# Editing a minibinder against a DUF4258 domain protein

The target was a bacterial DUF4258 domain-containing protein.

Target sequence: MFDINKLNSDLWLALDNNKDFFKQELYRELCEEHILYGIQVKELARREDRDDVLFLLLDSSNRYAVVHLTWTGKEEKNSYFPATRLYSNFTDVINANNY

Starting binder: NPAYAPVTEAELAPYENATAEQLREMIAETMDRVFASTGDELIAAERTLRVLKKRVIQVEWAEMQ

Folding the sequences together gives this model.
């Protein structure tokens, strides 16, 4: 389960989970072929040094996504963008992203 | 990693008056440079992209307030 205290505080900043700022940019970038298309998310944290945002997927899978937003503000033509890494649980997020 | 060092005020200064729309256009152009470049040109393009992303977030955040 998400716990900001388990993320490296030198890298990750918690986001207000009821805000949509990063989520709205994500939805602007998603094309139909993207792995996150059509999935509701909640923004949890961001790291500025890599321009990554951590999302929780609200599809009952309890998965997390670390997304490298492009900030183009428009639907991406290539479903590789925004580059996305999915994790089955929060421990896997920590293991891969606390460096 | 020099590409991910904190963005400086000097690097942001050229974009002081840029609109969000202008910044997004510059981001798209800089992404094209990233995909077309190697070596030092790639490093420079990636750094520019990082600076532009920081600036557009600042502008969009301020507009939301």

Every structure and outcome here was computed, so any statement about binding is a prediction rather than a measurement.

1. The first mutant changed Trp61 to Phe in the binder's third helix, where the tryptophan lay against the target's Phe21. The edit was predicted to be harmful. Phenylalanine still met Phe21, but its smaller ring may have covered that residue less well.

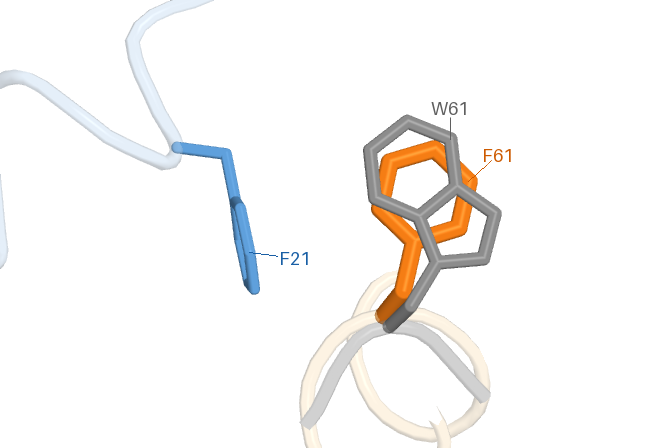
Trp61 to Phe beside the target's Phe21, with the old side chain in gray, the new one in orange and target residues in blue. The close-ups each come from a single predicted structure, whose polar contacts are dashed; a bond that most other predictions lack is treated as absent in the text.

2. In the second helix, Arg24 to Leu replaced a side chain that rested on the target's Thr72 and Gly73, near the like charge of its Arg28. The prediction was that this would be very harmful. No reliable bound arrangement emerged, leaving no new contacts to interpret. Any relief from charge repulsion apparently did not make up for losing the arginine.

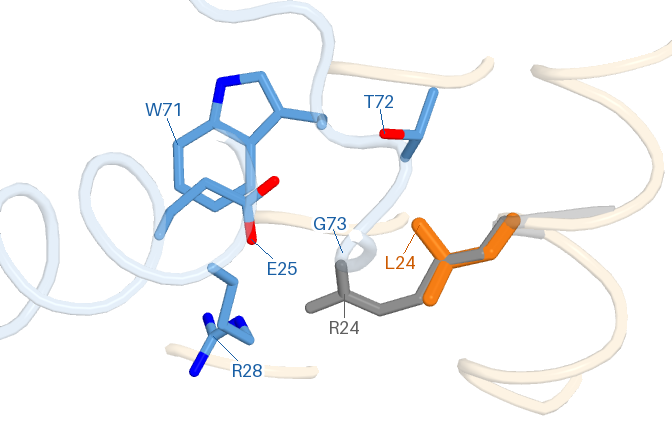
Arg24 to Leu, overlaid on the earlier design's pose, with target residues Glu25, Arg28, Trp71, Thr72 and Gly73.

3. The binder's Arg50, in the third helix, hydrogen-bonded to the backbone of the target's Glu48. Changing Arg50 to Phe came out neutral in the prediction, and arginine stayed. The ring settled against target residues Asp49, Arg50 and Asp51, while the binder's Lys54 traded its salt bridge with Glu48 for a backbone hydrogen bond. Gains and losses may have cancelled.

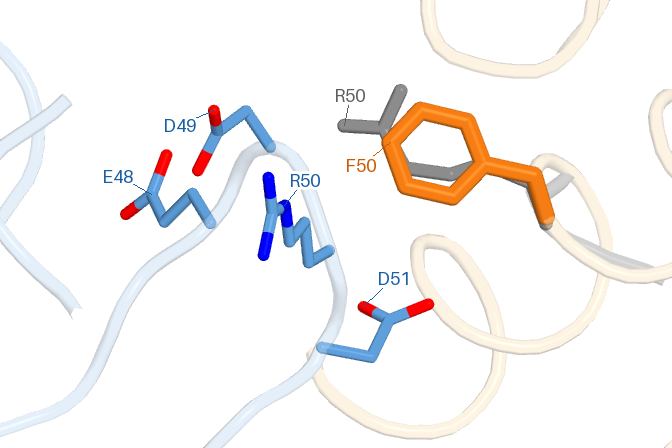
The binder's Arg50 to Phe, with target residues Glu48, Asp49, Arg50 and Asp51.

4. Met31 to Arg altered a second-helix residue that touched the target's Thr70. This was predicted to be helpful, and the mutant became the running best. Arginine kept that contact, reached the target's Phe81 and formed a salt bridge with its Glu76, while the binder's Arg24 gained a hydrogen bond to the backbone of target Trp71. A long side chain with a charged tip plausibly suited this mixed surface, though no single new contact could be credited.

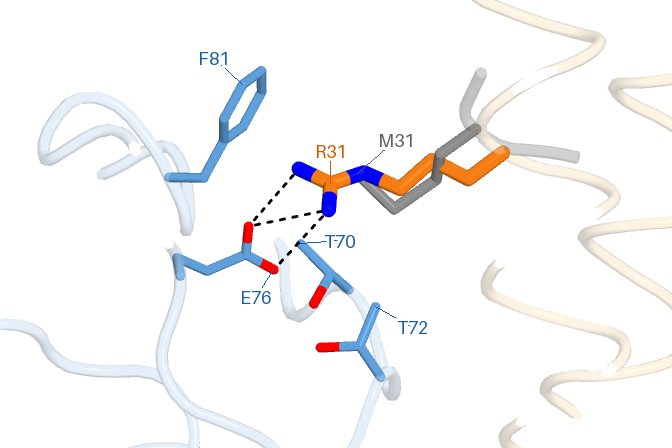
Met31 to Arg, with the target's Thr70, Thr72, Glu76 and Phe81.

5. Lys53, in the third helix, lay against the target's Asp51, Thr70 and Trp71, with a salt bridge to Asp51 and a hydrogen bond to the Leu69 backbone. Lys53 to Ser was predicted to be harmful. Serine kept only the Trp71 contact. It was probably too short to replace either lysine's carbon chain, which supplied packing, or its amino group, which reached the polar partners.

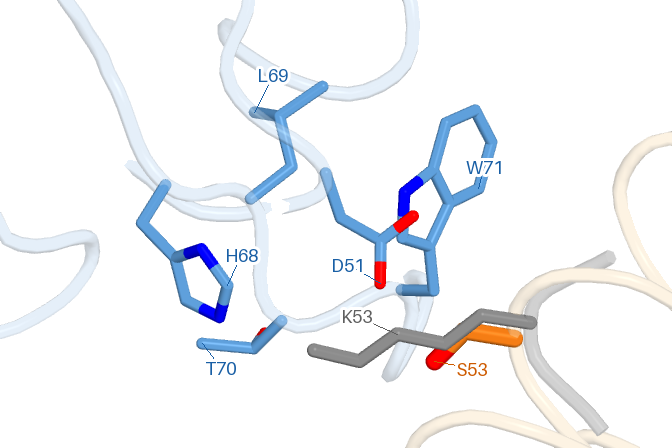
Lys53 to Ser, with target residues Asp51, His68, Leu69, Thr70 and Trp71.

6. Farther along that helix, Glu60 to Leu replaced an acidic residue that touched the target's Phe21. The edit was predicted to be helpful and joined Arg31 in the running best. Leucine contacted both Phe21 and the target's Trp71. A nonpolar side chain likely suited these two aromatic rings better than a carboxylate, which is costly to shield from water.

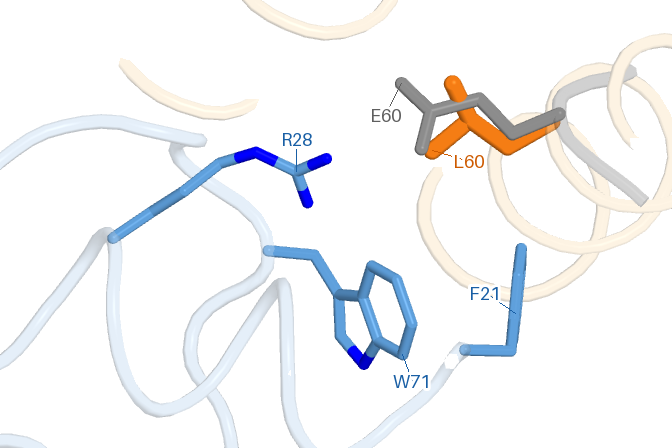
Glu60 to Leu, with the target's Phe21, Arg28 and Trp71.

7. Arg31 to Asn revisited the residue that now touched the target's Thr70 and Phe81 and paired with its Glu76. The predicted effect was harmful. Asparagine lost all three partners and only grazed the target's Thr72, suggesting that a short polar side chain had little to offer here.

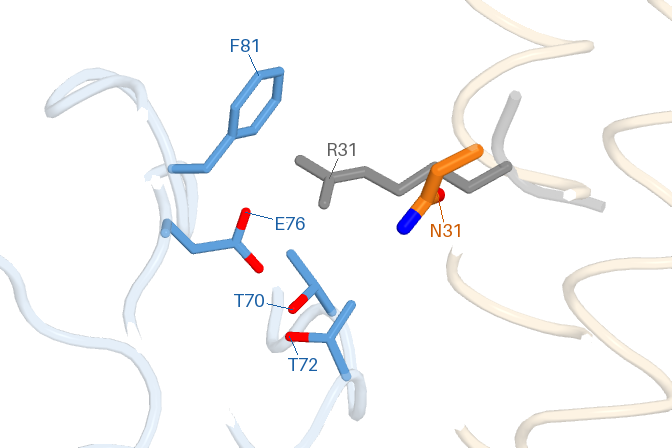
Arg31 to Asn, with target residues Thr70, Thr72, Glu76 and Phe81.

8. Trp61 to Tyr put a different ring in place of the tryptophan resting on the target's Phe21. This was predicted to be harmless but brought no gain, so tryptophan remained. Tyrosine kept the contact, just as phenylalanine had. Its slightly greater reach may have mattered, but the contacts did not explain the difference, and the two were tested in different backgrounds.

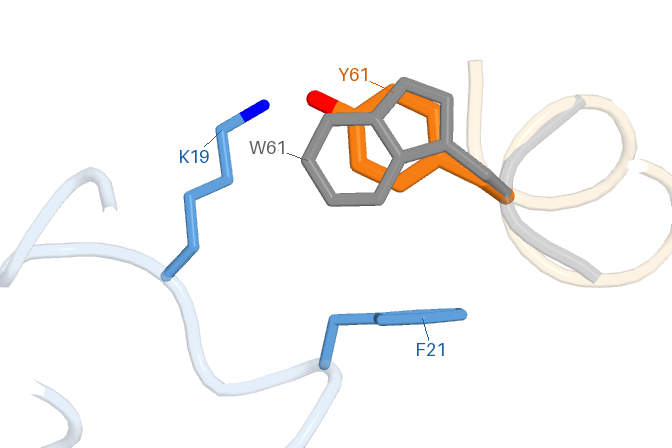
Trp61 to Tyr, with the target's Lys19 and Phe21.

9. Arg31 to Ile again replaced the binder's link to target residues Thr70, Glu76 and Phe81. The mutant was predicted to be about level with the running best, which kept arginine. Isoleucine only brushed the target's Thr70 and Thr72, so the salt bridge appeared dispensable. The contacts did not show why it fared better than asparagine, although isoleucine is less polar and generally more at home in a helix.

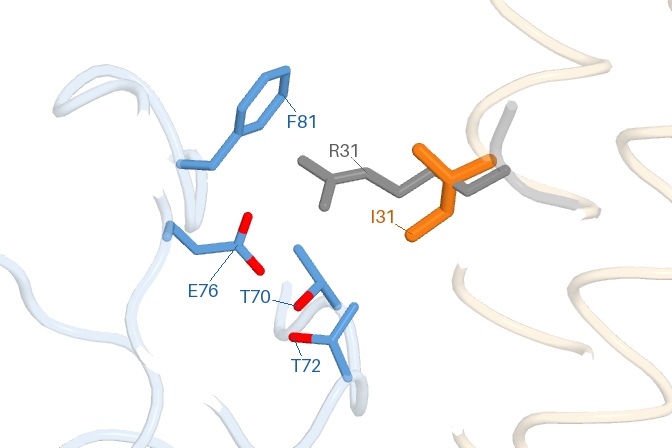
Arg31 to Ile, with target residues Thr70, Thr72, Glu76 and Phe81.

10. Arg24 to Leu was tried again, now alongside Arg31 and Leu60. Here Arg24 had a salt bridge to the target's Glu25 and a hydrogen bond to its Trp71 backbone, besides lying on Thr72 and Gly73 near Arg28. The edit was predicted to be harmful. Leucine retained only Gly73, and the binder's Lys53 lost a hydrogen bond to the target's His68. A purely nonpolar side chain seemed poorly matched to this polar patch.

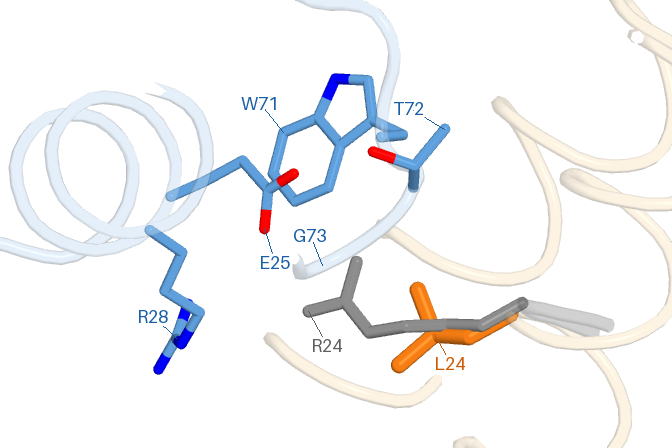
Arg24 to Leu, with the target's Glu25, Arg28, Trp71, Thr72 and Gly73.

11. At the end of the third helix, Met64 touched the target's Phe21. Met64 to Leu made no real predicted difference and was not kept. Leucine held on to Phe21 and added a contact with the target's Lys19. The two similarly sized nonpolar residues probably did much the same job.

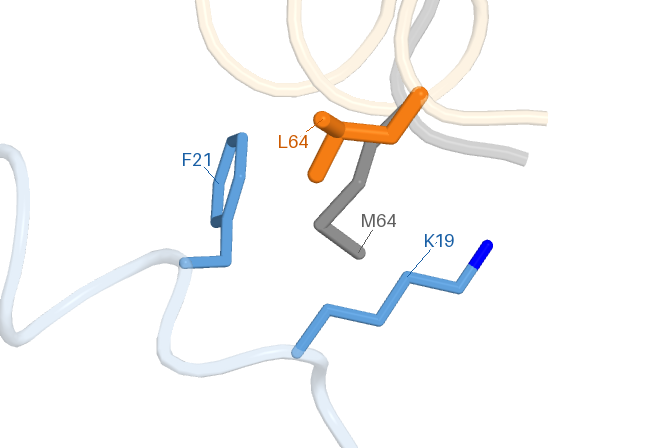
Met64 to Leu, with target residues Lys19 and Phe21.

12. Tyr4 to Trp enlarged a residue in the binder's opening loop that leaned on the target's Arg50. The change was predicted to be harmless, with no benefit, and tyrosine stayed. Tryptophan made no consistent contact with the target, which suggested that the original one contributed little.

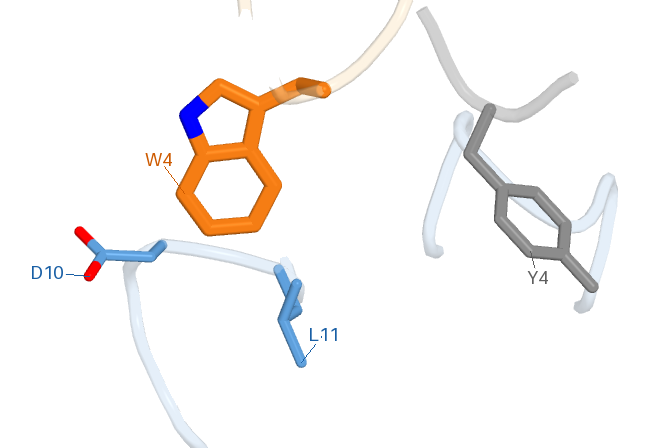
Tyr4 to Trp, with the old binder overlaid on the new pose and the target's Asp10 and Leu11 drawn.

13. Ile57, in the third helix, sat against the target's Phe21 and Trp71. Ile57 to Arg was predicted to be neutral, leaving the running best unchanged. Arginine kept both aromatic contacts and formed salt bridges with the target's Glu48 and Asp51. However, the binder's Lys53 lost its packing on Asp51 and its bond to His68, and Lys54 lost its packing on Glu48. The new charge may simply have competed with its neighbors for the same partners.

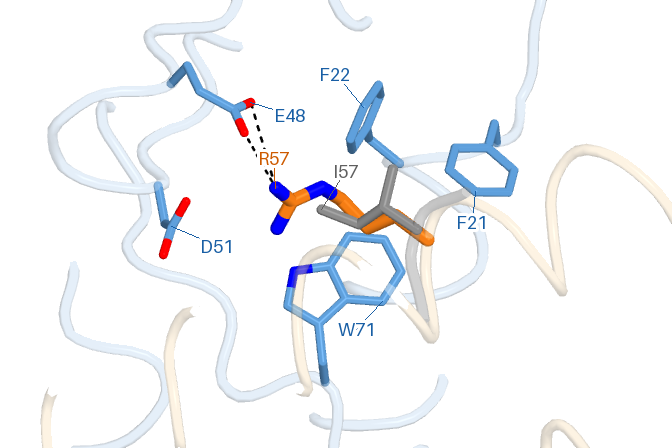
Ile57 to Arg, with target residues Phe21, Phe22, Glu48, Asp51 and Trp71.

14. Tyr4 to Pro removed the aromatic ring that rested on the target's Arg50. Predicted binding was essentially unchanged, and the edit was not carried forward. Proline made only a glancing contact with the target's Asp49. As with tryptophan, the result suggested that this loop position bore little load.

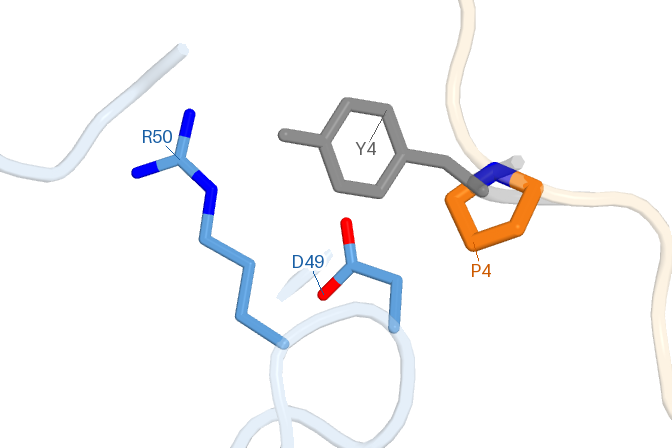
Tyr4 to Pro, with the target's Asp49 and Arg50.

15. Ile27 to Ser changed a second-helix residue that nestled against the target's Trp71 and Thr72. This was predicted to be very harmful. Serine had no lasting contact with the target. Shrinking a branched nonpolar side chain to a small polar one probably left a gap beside the tryptophan ring.

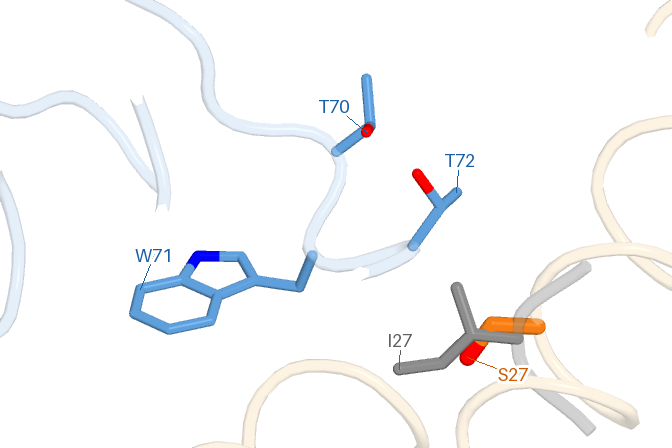
Ile27 to Ser, with target residues Thr70, Trp71 and Thr72.

16. Arg24 to His replaced the arginine that paired with the target's Glu25, bonded to its Trp71 backbone and covered Thr72 and Gly73. The computed effect was harmful. Histidine kept the packing and hydrogen-bonded to the backbones of both Trp71 and Thr72, but it lost the salt bridge, and other contacts shifted across the interface. Taken with the leucine mutants, this suggested that arginine's length and charge mattered beyond hydrogen bonding alone.

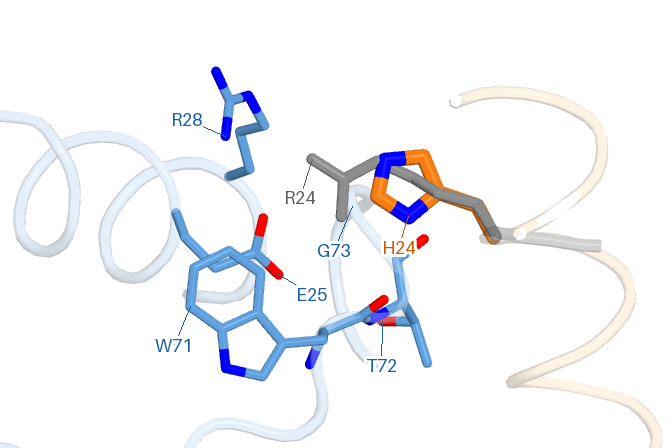
Arg24 to His, with the target's Glu25, Arg28, Trp71, Thr72 and Gly73.

The best design overall was mutant 6, carrying Met31 to Arg and Glu60 to Leu. It was predicted to bind far better than the starting binder, and its interface was modelled with confidence.

Final binder: NPAYAPVTEAELAPYENATAEQLREMIAETRDRVFASTGDELIAAERTLRVLKKRVIQVLWAEMQ

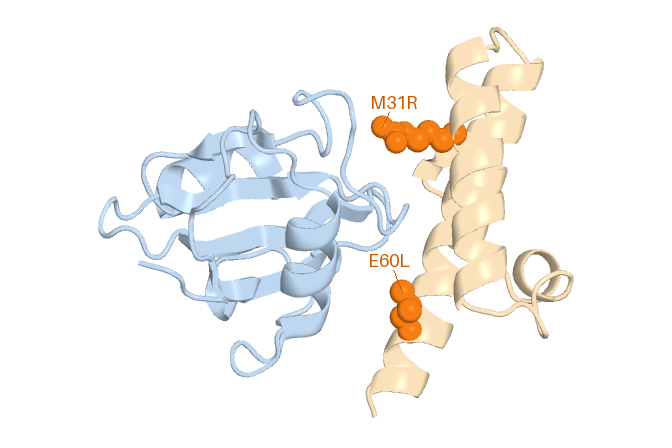
The final complex, with the target in pale blue, the binder in pale orange and the side chains that differ from the start as orange spheres.

For this target, the predictions favor nonpolar cover over its Trp71 and Phe21. The binder supplied this through Ile27 and Val56 on Trp71, Ile57 and Leu60 on both rings, and Trp61 and Met64 on Phe21. Position 27 appears to need nonpolar bulk, position 60 favors leucine over glutamate, and position 61 does best with tryptophan or tyrosine.

Around that patch, the predictions favor long basic side chains on the binder: Arg24 by the target's Glu25 and Trp71 backbone, and Lys53 by its Asp51, His68 and Leu69. Position 31 does well with arginine, which reaches the target's Glu76, though isoleucine serves about equally. Binder positions 4, 50, 57 and 64 tolerated the replacements tried, and extra salt bridges did not guarantee a predicted gain. The edits to avoid are small polar residues at 27, 31 and 53, leucine or histidine at 24, and phenylalanine at 61.